# Side-chain swaps in a minibinder against TsaE

The target was the tRNA threonylcarbamoyladenosine biosynthesis protein TsaE from Alphaproteobacteria.

Target sequence: MMLENLAATEALAARLAALARPGDAILLSGELGAGKSAFARAFLRAAAGDPALEVPSPTFTLVQSYALPGGGQVHHLDLYRLGDASELAELGFEELAQDIMLIEWPERMDETPPGALRLQLSILDDDRREARLDGWEGRL

Starting binder sequence: SLRDRPVEILVQGDGIAYLLRFENPVARVFRIEGEREIEIRLEEAPPNGRQILRFWYNRLTGR

Modelled complex:
């Protein structure tokens, strides 16, 4: 799908946050400047029900965990600095996967969660982006 | 291995941000206030942040 501007990227993120359920994962990929940070911020704000939620810029943190209204959590994983797949097991990835996960740099994983939504963002021009979605069939 | 390098986990709950810093075998917890990190005991956090902090604290320290 075409995303006309930043607001369209943010609207997609909010829509996916509304569909996400415990046990779901979104695998977020795309080049620098494709809108991954804007997507992540809008997704987490919508999932937390807090439009003013501070979502830090990409950092050296491997995981950011957010409490949801009514209980449960969403985990924002950035796997850029993941040493190897065994570090996911040390993090307790199977326990995290029972919550909602937003995973950046999913290419660092040996295996991805079954039933995950793959979202690839790409640059079309200065303003426009493209979102390619694979998974969550019948839910979108 | 996470036991061979510093690990930082950001936690948000009840409108408050926390940082758990693990440098094996020690985990320290901080409340984030703007650019400042104020070290706290885990028990001082409100319930939603405390629950998430306790999960990570136990996971990283092996408790």
């Amino acid at each position: 799908m075409m995303l006309e501007n930043l607001a369209a990227t943010e609207a997609l993120a909010a829509r996916l946050a509304a569909l996400a359920r415990p046990g779901d994962a979104i695998l977020l990929s795309g080049e620098l400047g494709a809108g991954k940070s804007a997507f992540a911020r809008a997704f987490l704000r919508a999932a937390a029900g807090d439009p003013a939620l501070e979502v830090p810029s990409p950092t050296f943190t491997l995981v950011q965990s957010y409490a949801l209204p009514g209980g449960g959590q969403v985990h924002h994983l950035d796997l850029y600095r993941l040493g190897d797949a065994s570090e996911l097991a040390e993090l307790g990835f199977e326990e995290l996967a029972q919550d909602i996960m937003l995973i950046e740099w999913p290419e660092r994983m040996d295996e991805t969660p079954p039933g995950a939504l793959r979202l690839q963002l790409s640059i079309l021009d200065d303003d426009r982006r493209e979102a390619r979605l694979d998974g969550w069939e019948g839910r979108l | 291995s996470l036991r061979d390098r510093p690990v930082e986990i950001l936690v948000q709950g009840d409108g408050i941000a926390y940082l758990l810093r693990f440098e094996n075998p020690v985990a320290r917890v901080f409340r984030i206030e703007g650019e400042r990190e104020i070290e706290i005991r885990l028990e001082e956090a409100p319930p939603n942040g405390r629950q998430i902090l306790r999960f990570w604290y136990n996971r990283l320290t092996g408790r």

All structures and all shifts in binding described here were computed, and none was checked by experiment.

## The binder helix and the paired strand

The first step was Trp56→Ser in the binder's helix, where the tryptophan lay against target Val63, Leu91 and Leu96 and hydrogen-bonded to target Ser65. Predicted binding was far weaker, so the starting design remained the reference for the next comparison. The variant could not be placed reliably on the target. Serine was probably too small and polar to cover this hydrophobic patch.

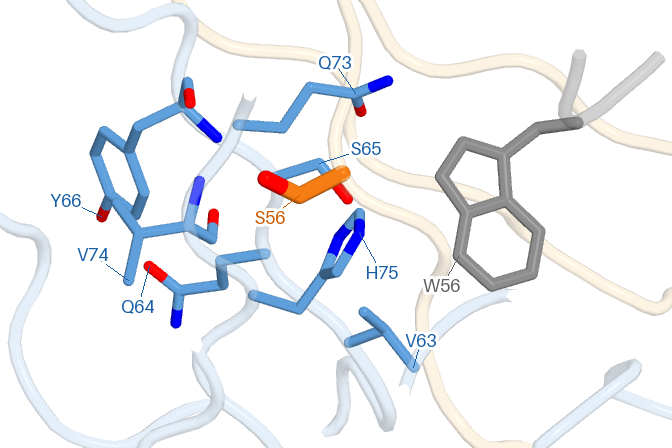
Trp56→Ser overlaid on the reference pose, with the old side chain gray, the new one orange and target residues, including Val63, Ser65 and His75, blue. Here and below, any dashes link polar atoms that lie close in one sampled model; the text follows the consensus of the predictions, so the two can differ.

Ile52→Arg changed a residue one helical turn away that rested on target Ala67 and Gln73. The calculation strongly disfavored the swap, and it was dropped. No dependable binding geometry emerged, perhaps because a long, charged side chain fitted poorly where a compact hydrophobic one had sat.

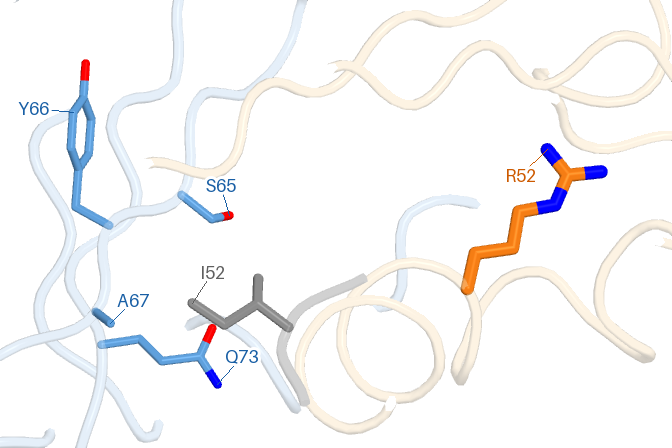
Ile52→Arg overlaid on the reference pose, beside target Ser65, Tyr66, Ala67 and Gln73.

Leu10→Met lay in the binder's first strand. The leucine touched target Pro56 and Gln64, while its backbone paired with target Val63 and Ser65. The swap was predicted to be harmless but brought no gain, and leucine stayed. Methionine reproduced all these contacts, as might be expected of a similarly sized nonpolar residue.

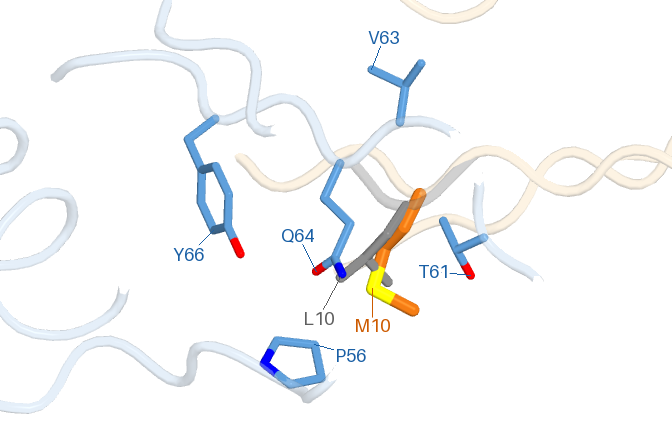
Leu10→Met near target Pro56, Val63 and Gln64.

Farther along the strand, Gly13→Met added a side chain where glycine only grazed target Ala67. The modelled interface deteriorated, and glycine was kept. Methionine made no better contact, while binder Phe55 lost its packing on target Leu96 and binder Trp56 lost its hydrogen bond to target Ser65. The added bulk may have shifted the seating of the helix.

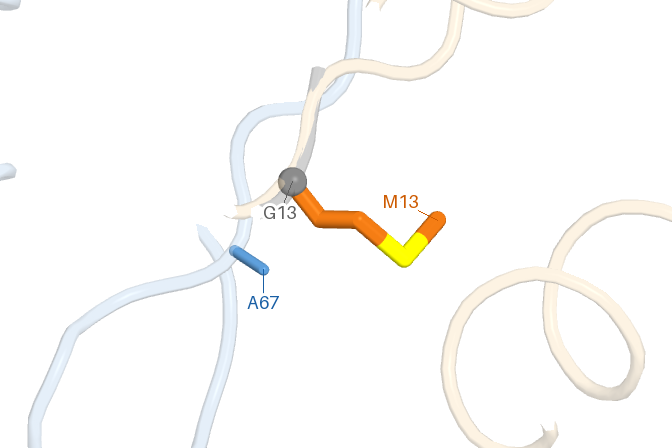
Gly13→Met beside target Ala67.

Asn48→Glu changed a helix residue that also had only glancing contact with target Ala67. The modelled interaction got stronger, and this variant became the reference. Glutamate packed against that alanine, which suggested that its extra reach mattered more than its charge.

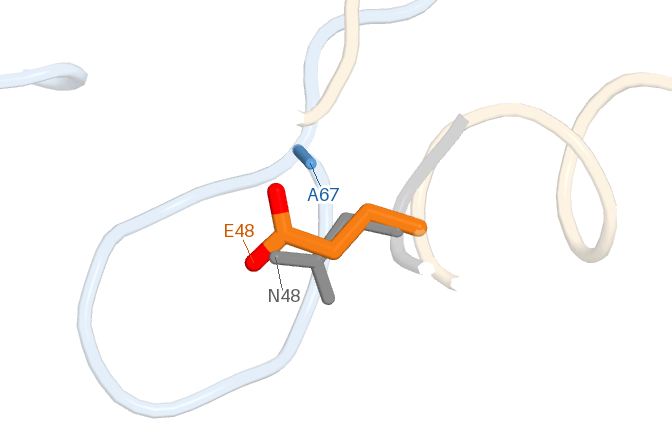
Asn48→Glu beside target Ala67.

The next step combined Gln12→Met + Glu48→Lys. The glutamine had paired through its backbone with target Ser65 and Ala67, touched target Tyr66 and hydrogen-bonded to the backbone of target Glu54; the glutamate had rested on target Ala67. Predicted binding was stronger, and both swaps were carried forward. Methionine lost the Glu54 bond but kept the rest. Lysine retained the packing and added hydrogen bonds to the backbone of target Leu68 and Pro69. Its amino group can donate to carbonyls as glutamate cannot, a plausible source of the gain, although neither swap was tested alone.

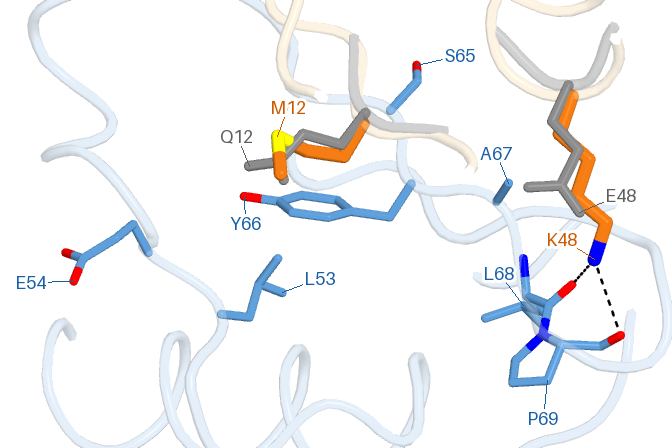
Gln12→Met + Glu48→Lys with target Glu54, Tyr66, Ala67, Leu68 and Pro69.

Trp56→Tyr revisited the ring that covered target Val63, Leu91 and Leu96 and bonded to target Ser65. The modelled interface improved, and tyrosine entered the reference. It kept the same partners, but contacts shifted around it: binder Leu2, Ile52 and Phe55 gained packing on target Leu62, Ser65 and Gly92, respectively. Binder Leu2 also lost a backbone hydrogen bond to target Glu87, and binder Arg59 lost its packing on target Leu91. Unlike serine, tyrosine preserved an aromatic face, and its smaller ring may have let its neighbors settle more snugly.

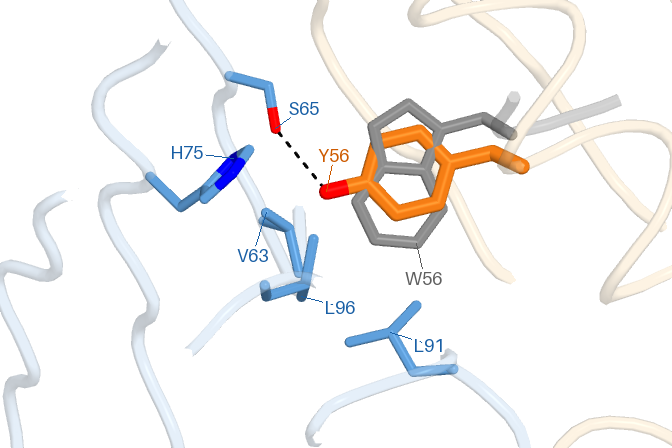
Trp56→Tyr among target Val63, Ser65, His75, Leu91 and Leu96.

## The target's acidic stretch and strand edge

Arg59→Lys altered a helix residue that touched target Gly92 and hydrogen-bonded to the backbone of target Ala89. Predicted binding was essentially unchanged, and arginine stayed. Lysine kept the glycine contact and traded the hydrogen bond for packing on target Leu91 and a salt bridge with target Glu95. The gains and the loss apparently balanced.

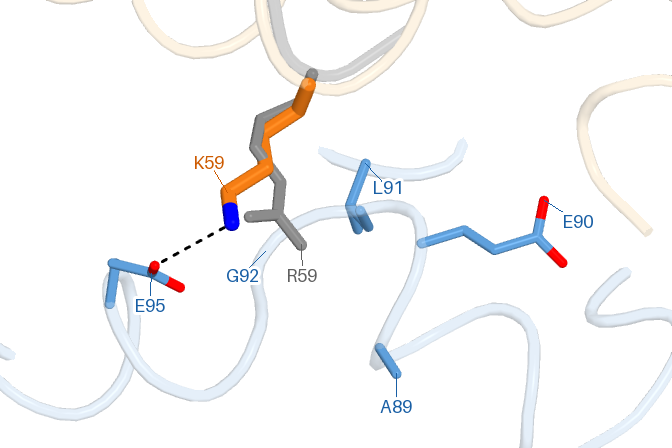
Arg59→Lys near target Ala89, Leu91, Gly92 and Glu95.

In the binder's N-terminal loop, Arg5→Asn replaced a residue that formed a salt bridge with target Glu87 and a hydrogen bond to the backbone of target Arg81. The swap was predicted to be harmful and was discarded. Asparagine held no lasting contact with the target, and binder Leu2 came away from target Leu62. The short, neutral amide probably lacked the reach and charge to secure the loop.

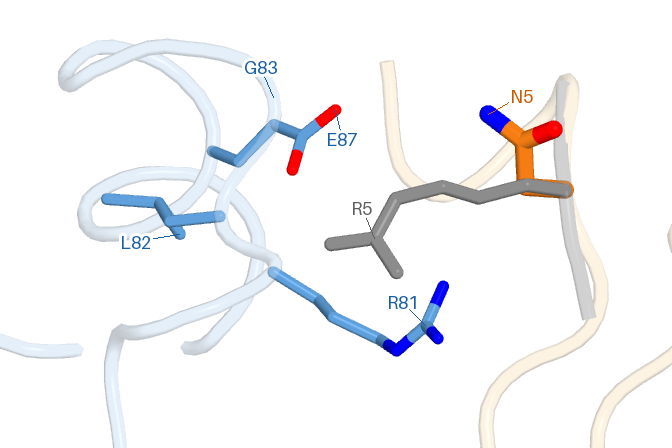
Arg5→Asn with target Arg81, Leu82, Gly83 and Glu87.

Leu10→Thr put a small, branched residue where leucine met target Pro56 and Gln64. The modelled interaction held about level, leaving the reference as it was. Both side-chain contacts disappeared, but the backbone bonds to target Val63 and Ser65 survived. Together with the methionine result, this suggested that strand pairing mattered most here, though threonine's preference for strands could have offset the lost packing.

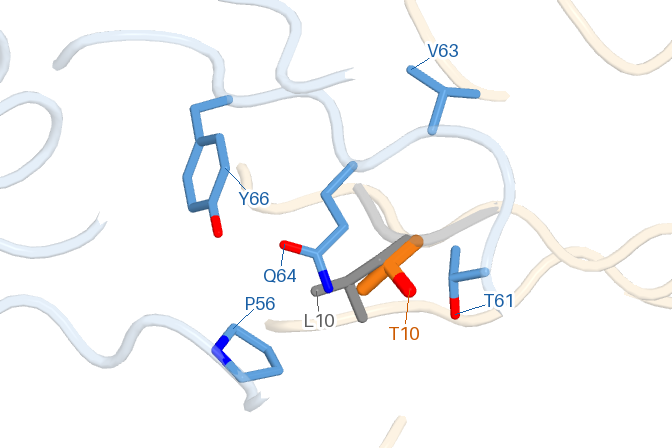
Leu10→Thr near target Pro56, Val63 and Gln64.

Glu8→Arg reversed the charge of a strand residue whose only contact was a backbone hydrogen bond with target Leu62. The calculation favored neither version, so glutamate remained. Arginine kept that bond, leaned on target Phe60 and hydrogen-bonded to the backbone of target Thr59. The cost of ordering such a flexible side chain may have cancelled these additions.

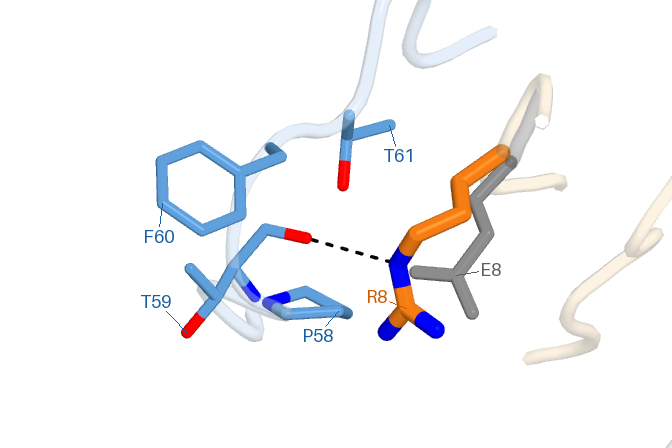
Glu8→Arg beside target Pro58, Thr59, Phe60 and Thr61.

Arg59→Met removed the charge from the helix residue that met target Ala89 and Gly92. Predicted binding hardly moved, and the swap was not adopted. Methionine lay against target Leu91 and Gly92 without a polar bond. Since arginine, lysine and methionine fared alike, positive charge seemed dispensable here.

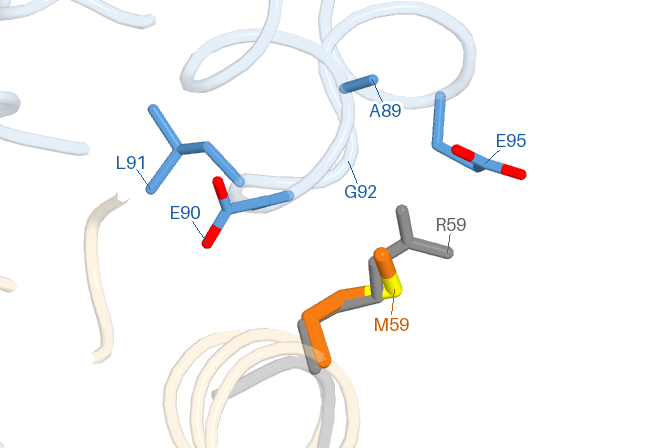
Arg59→Met near target Ala89, Leu91, Gly92 and Glu95.

## The binder strand and the flanks of the interface

Val11→Arg changed a strand residue that only brushed target Ser65. The modelled interaction got much weaker, and valine was retained. No trustworthy complex was obtained, and the faint original contact did not explain so large an effect. Strand side chains alternate in direction, so the valine may have supported the binder's own core, where a bulky charge would be hard to accommodate.

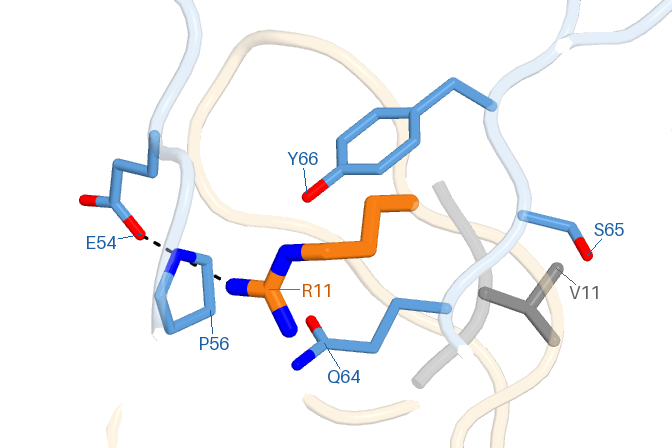
Val11→Arg with target Gln64, Ser65 and Tyr66.

Next door, Met12→Lys replaced a residue that lay on target Tyr66 and paired with the backbone of target Ser65 and Ala67. The swap was predicted to be neutral, and methionine stayed. Lysine kept those contacts and bonded to the backbone of target Glu54, as the original glutamine had. That bond appeared to add little, and all three side chains offered a carbon stretch to the tyrosine ring.

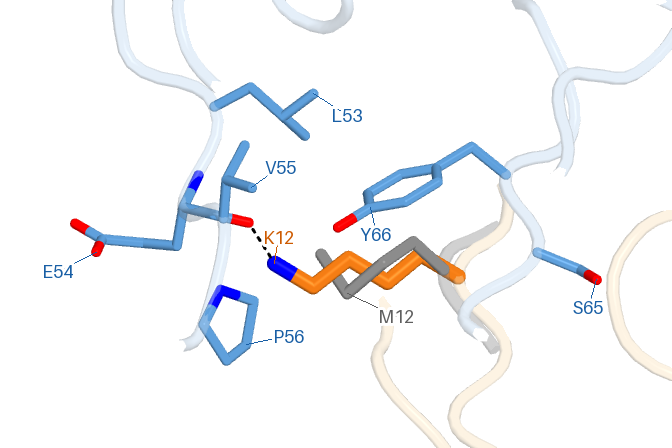
Met12→Lys near target Glu54, Ser65 and Tyr66.

Lys48→Gln altered the helix residue that touched target Ala67 and bonded to the backbone of target Leu68 and Pro69. Predicted binding was about the same, so the reference kept lysine. Glutamine held the first two contacts but not the third, and binder Ile52 lost its packing on target Ser65. A long, neutral hydrogen-bond donor seemed sufficient.

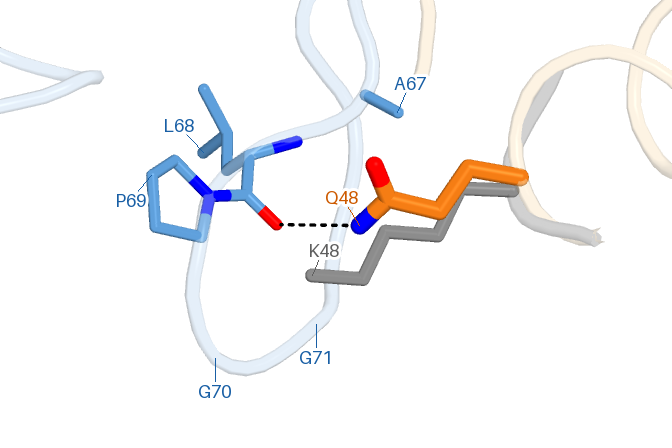
Lys48→Gln beside target Ala67, Leu68 and Pro69.

Glu8→Trp placed a large aromatic group on the residue whose backbone paired with target Leu62. The modelled interface neither improved nor deteriorated appreciably, and glutamate stayed. Tryptophan preserved the pairing and added contact with target Thr61. With acidic, basic and aromatic residues scoring alike, this position probably contributed mainly through its backbone.

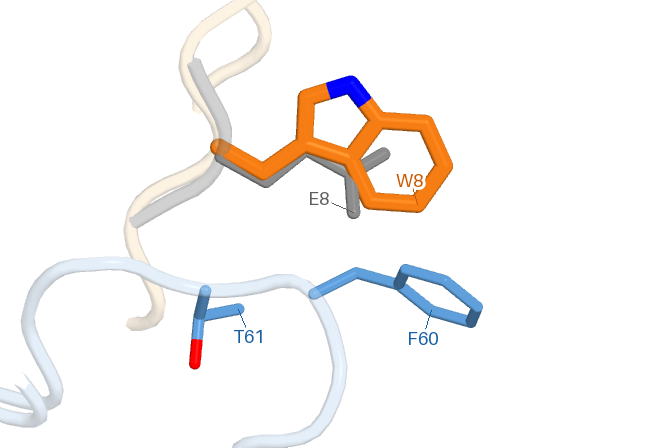
Glu8→Trp beside target Phe60 and Thr61.

Ser1→Pro changed the binder's first residue, which hydrogen-bonded to target Glu90 and, through its backbone, to target Glu87. The swap was predicted to be harmless, without an advantage, and was not kept. Proline only skimmed target Asp84, Glu87 and Glu90, and binder Leu2 lost contact with target Leu62. A new salt bridge between binder Arg3 and target Glu90 may have compensated.

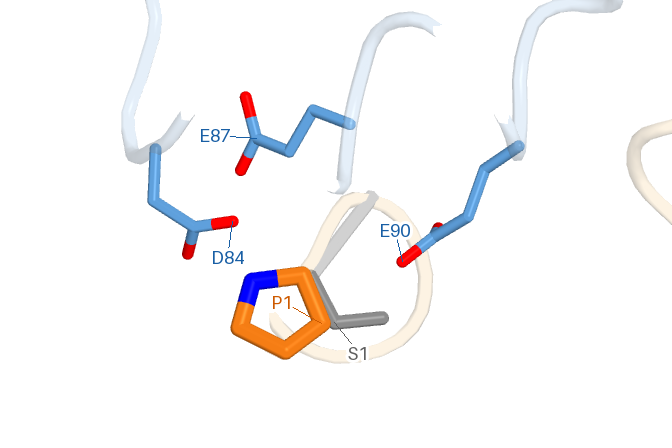
Ser1→Pro near target Asp84, Glu87 and Glu90.

## The whole interface

The best design was the reference established by the tyrosine swap. It carried Gln12→Met + Asn48→Lys + Trp56→Tyr, its interface was modelled with confidence, and its predicted binding was far stronger than at the start.

Final binder sequence: SLRDRPVEILVMGDGIAYLLRFENPVARVFRIEGEREIEIRLEEAPPKGRQILRFYYNRLTGR

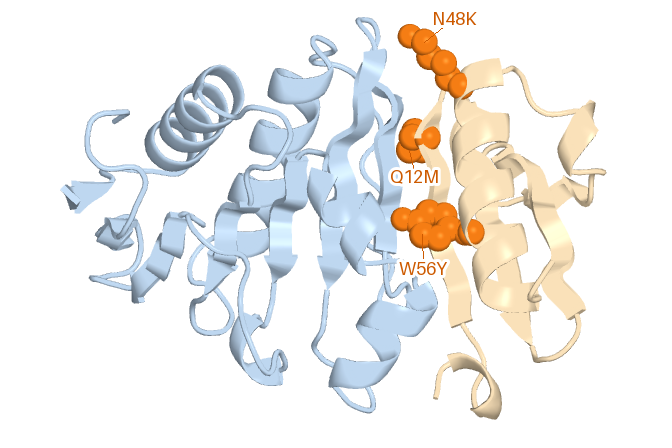
The final complex, with the target pale blue, the binder pale orange and the side chains that differ from the start as orange spheres.

The predictions favored a binder strand paired with target Leu62, Val63, Ser65 and Ala67 through the backbone of binder positions 8, 10 and 12. Those positions accepted varied side chains, and extra contacts there brought no clear benefit.

On the binder helix, the calculation preferred an aromatic hydrogen-bond donor at position 56, tyrosine over tryptophan, to cover target Val63, Leu91 and Leu96 and reach target Ser65. Hydrophobic binder Ile52 and Phe55 flanked it, though the latter was never varied. Binder position 48 did best with a long donor, lysine or glutamine, lying across target Ala67 toward the adjoining loop, while position 59 accepted long side chains with or without charge. In the binder's N-terminal loop, Arg5 was favored opposite target Glu87.

The predictions argued against serine at binder position 56, asparagine at 5, arginine at 11 or 52, and a bulky residue in place of Gly13. Binder positions 11 and 13 showed that a residue with almost no target contact was not necessarily free to change.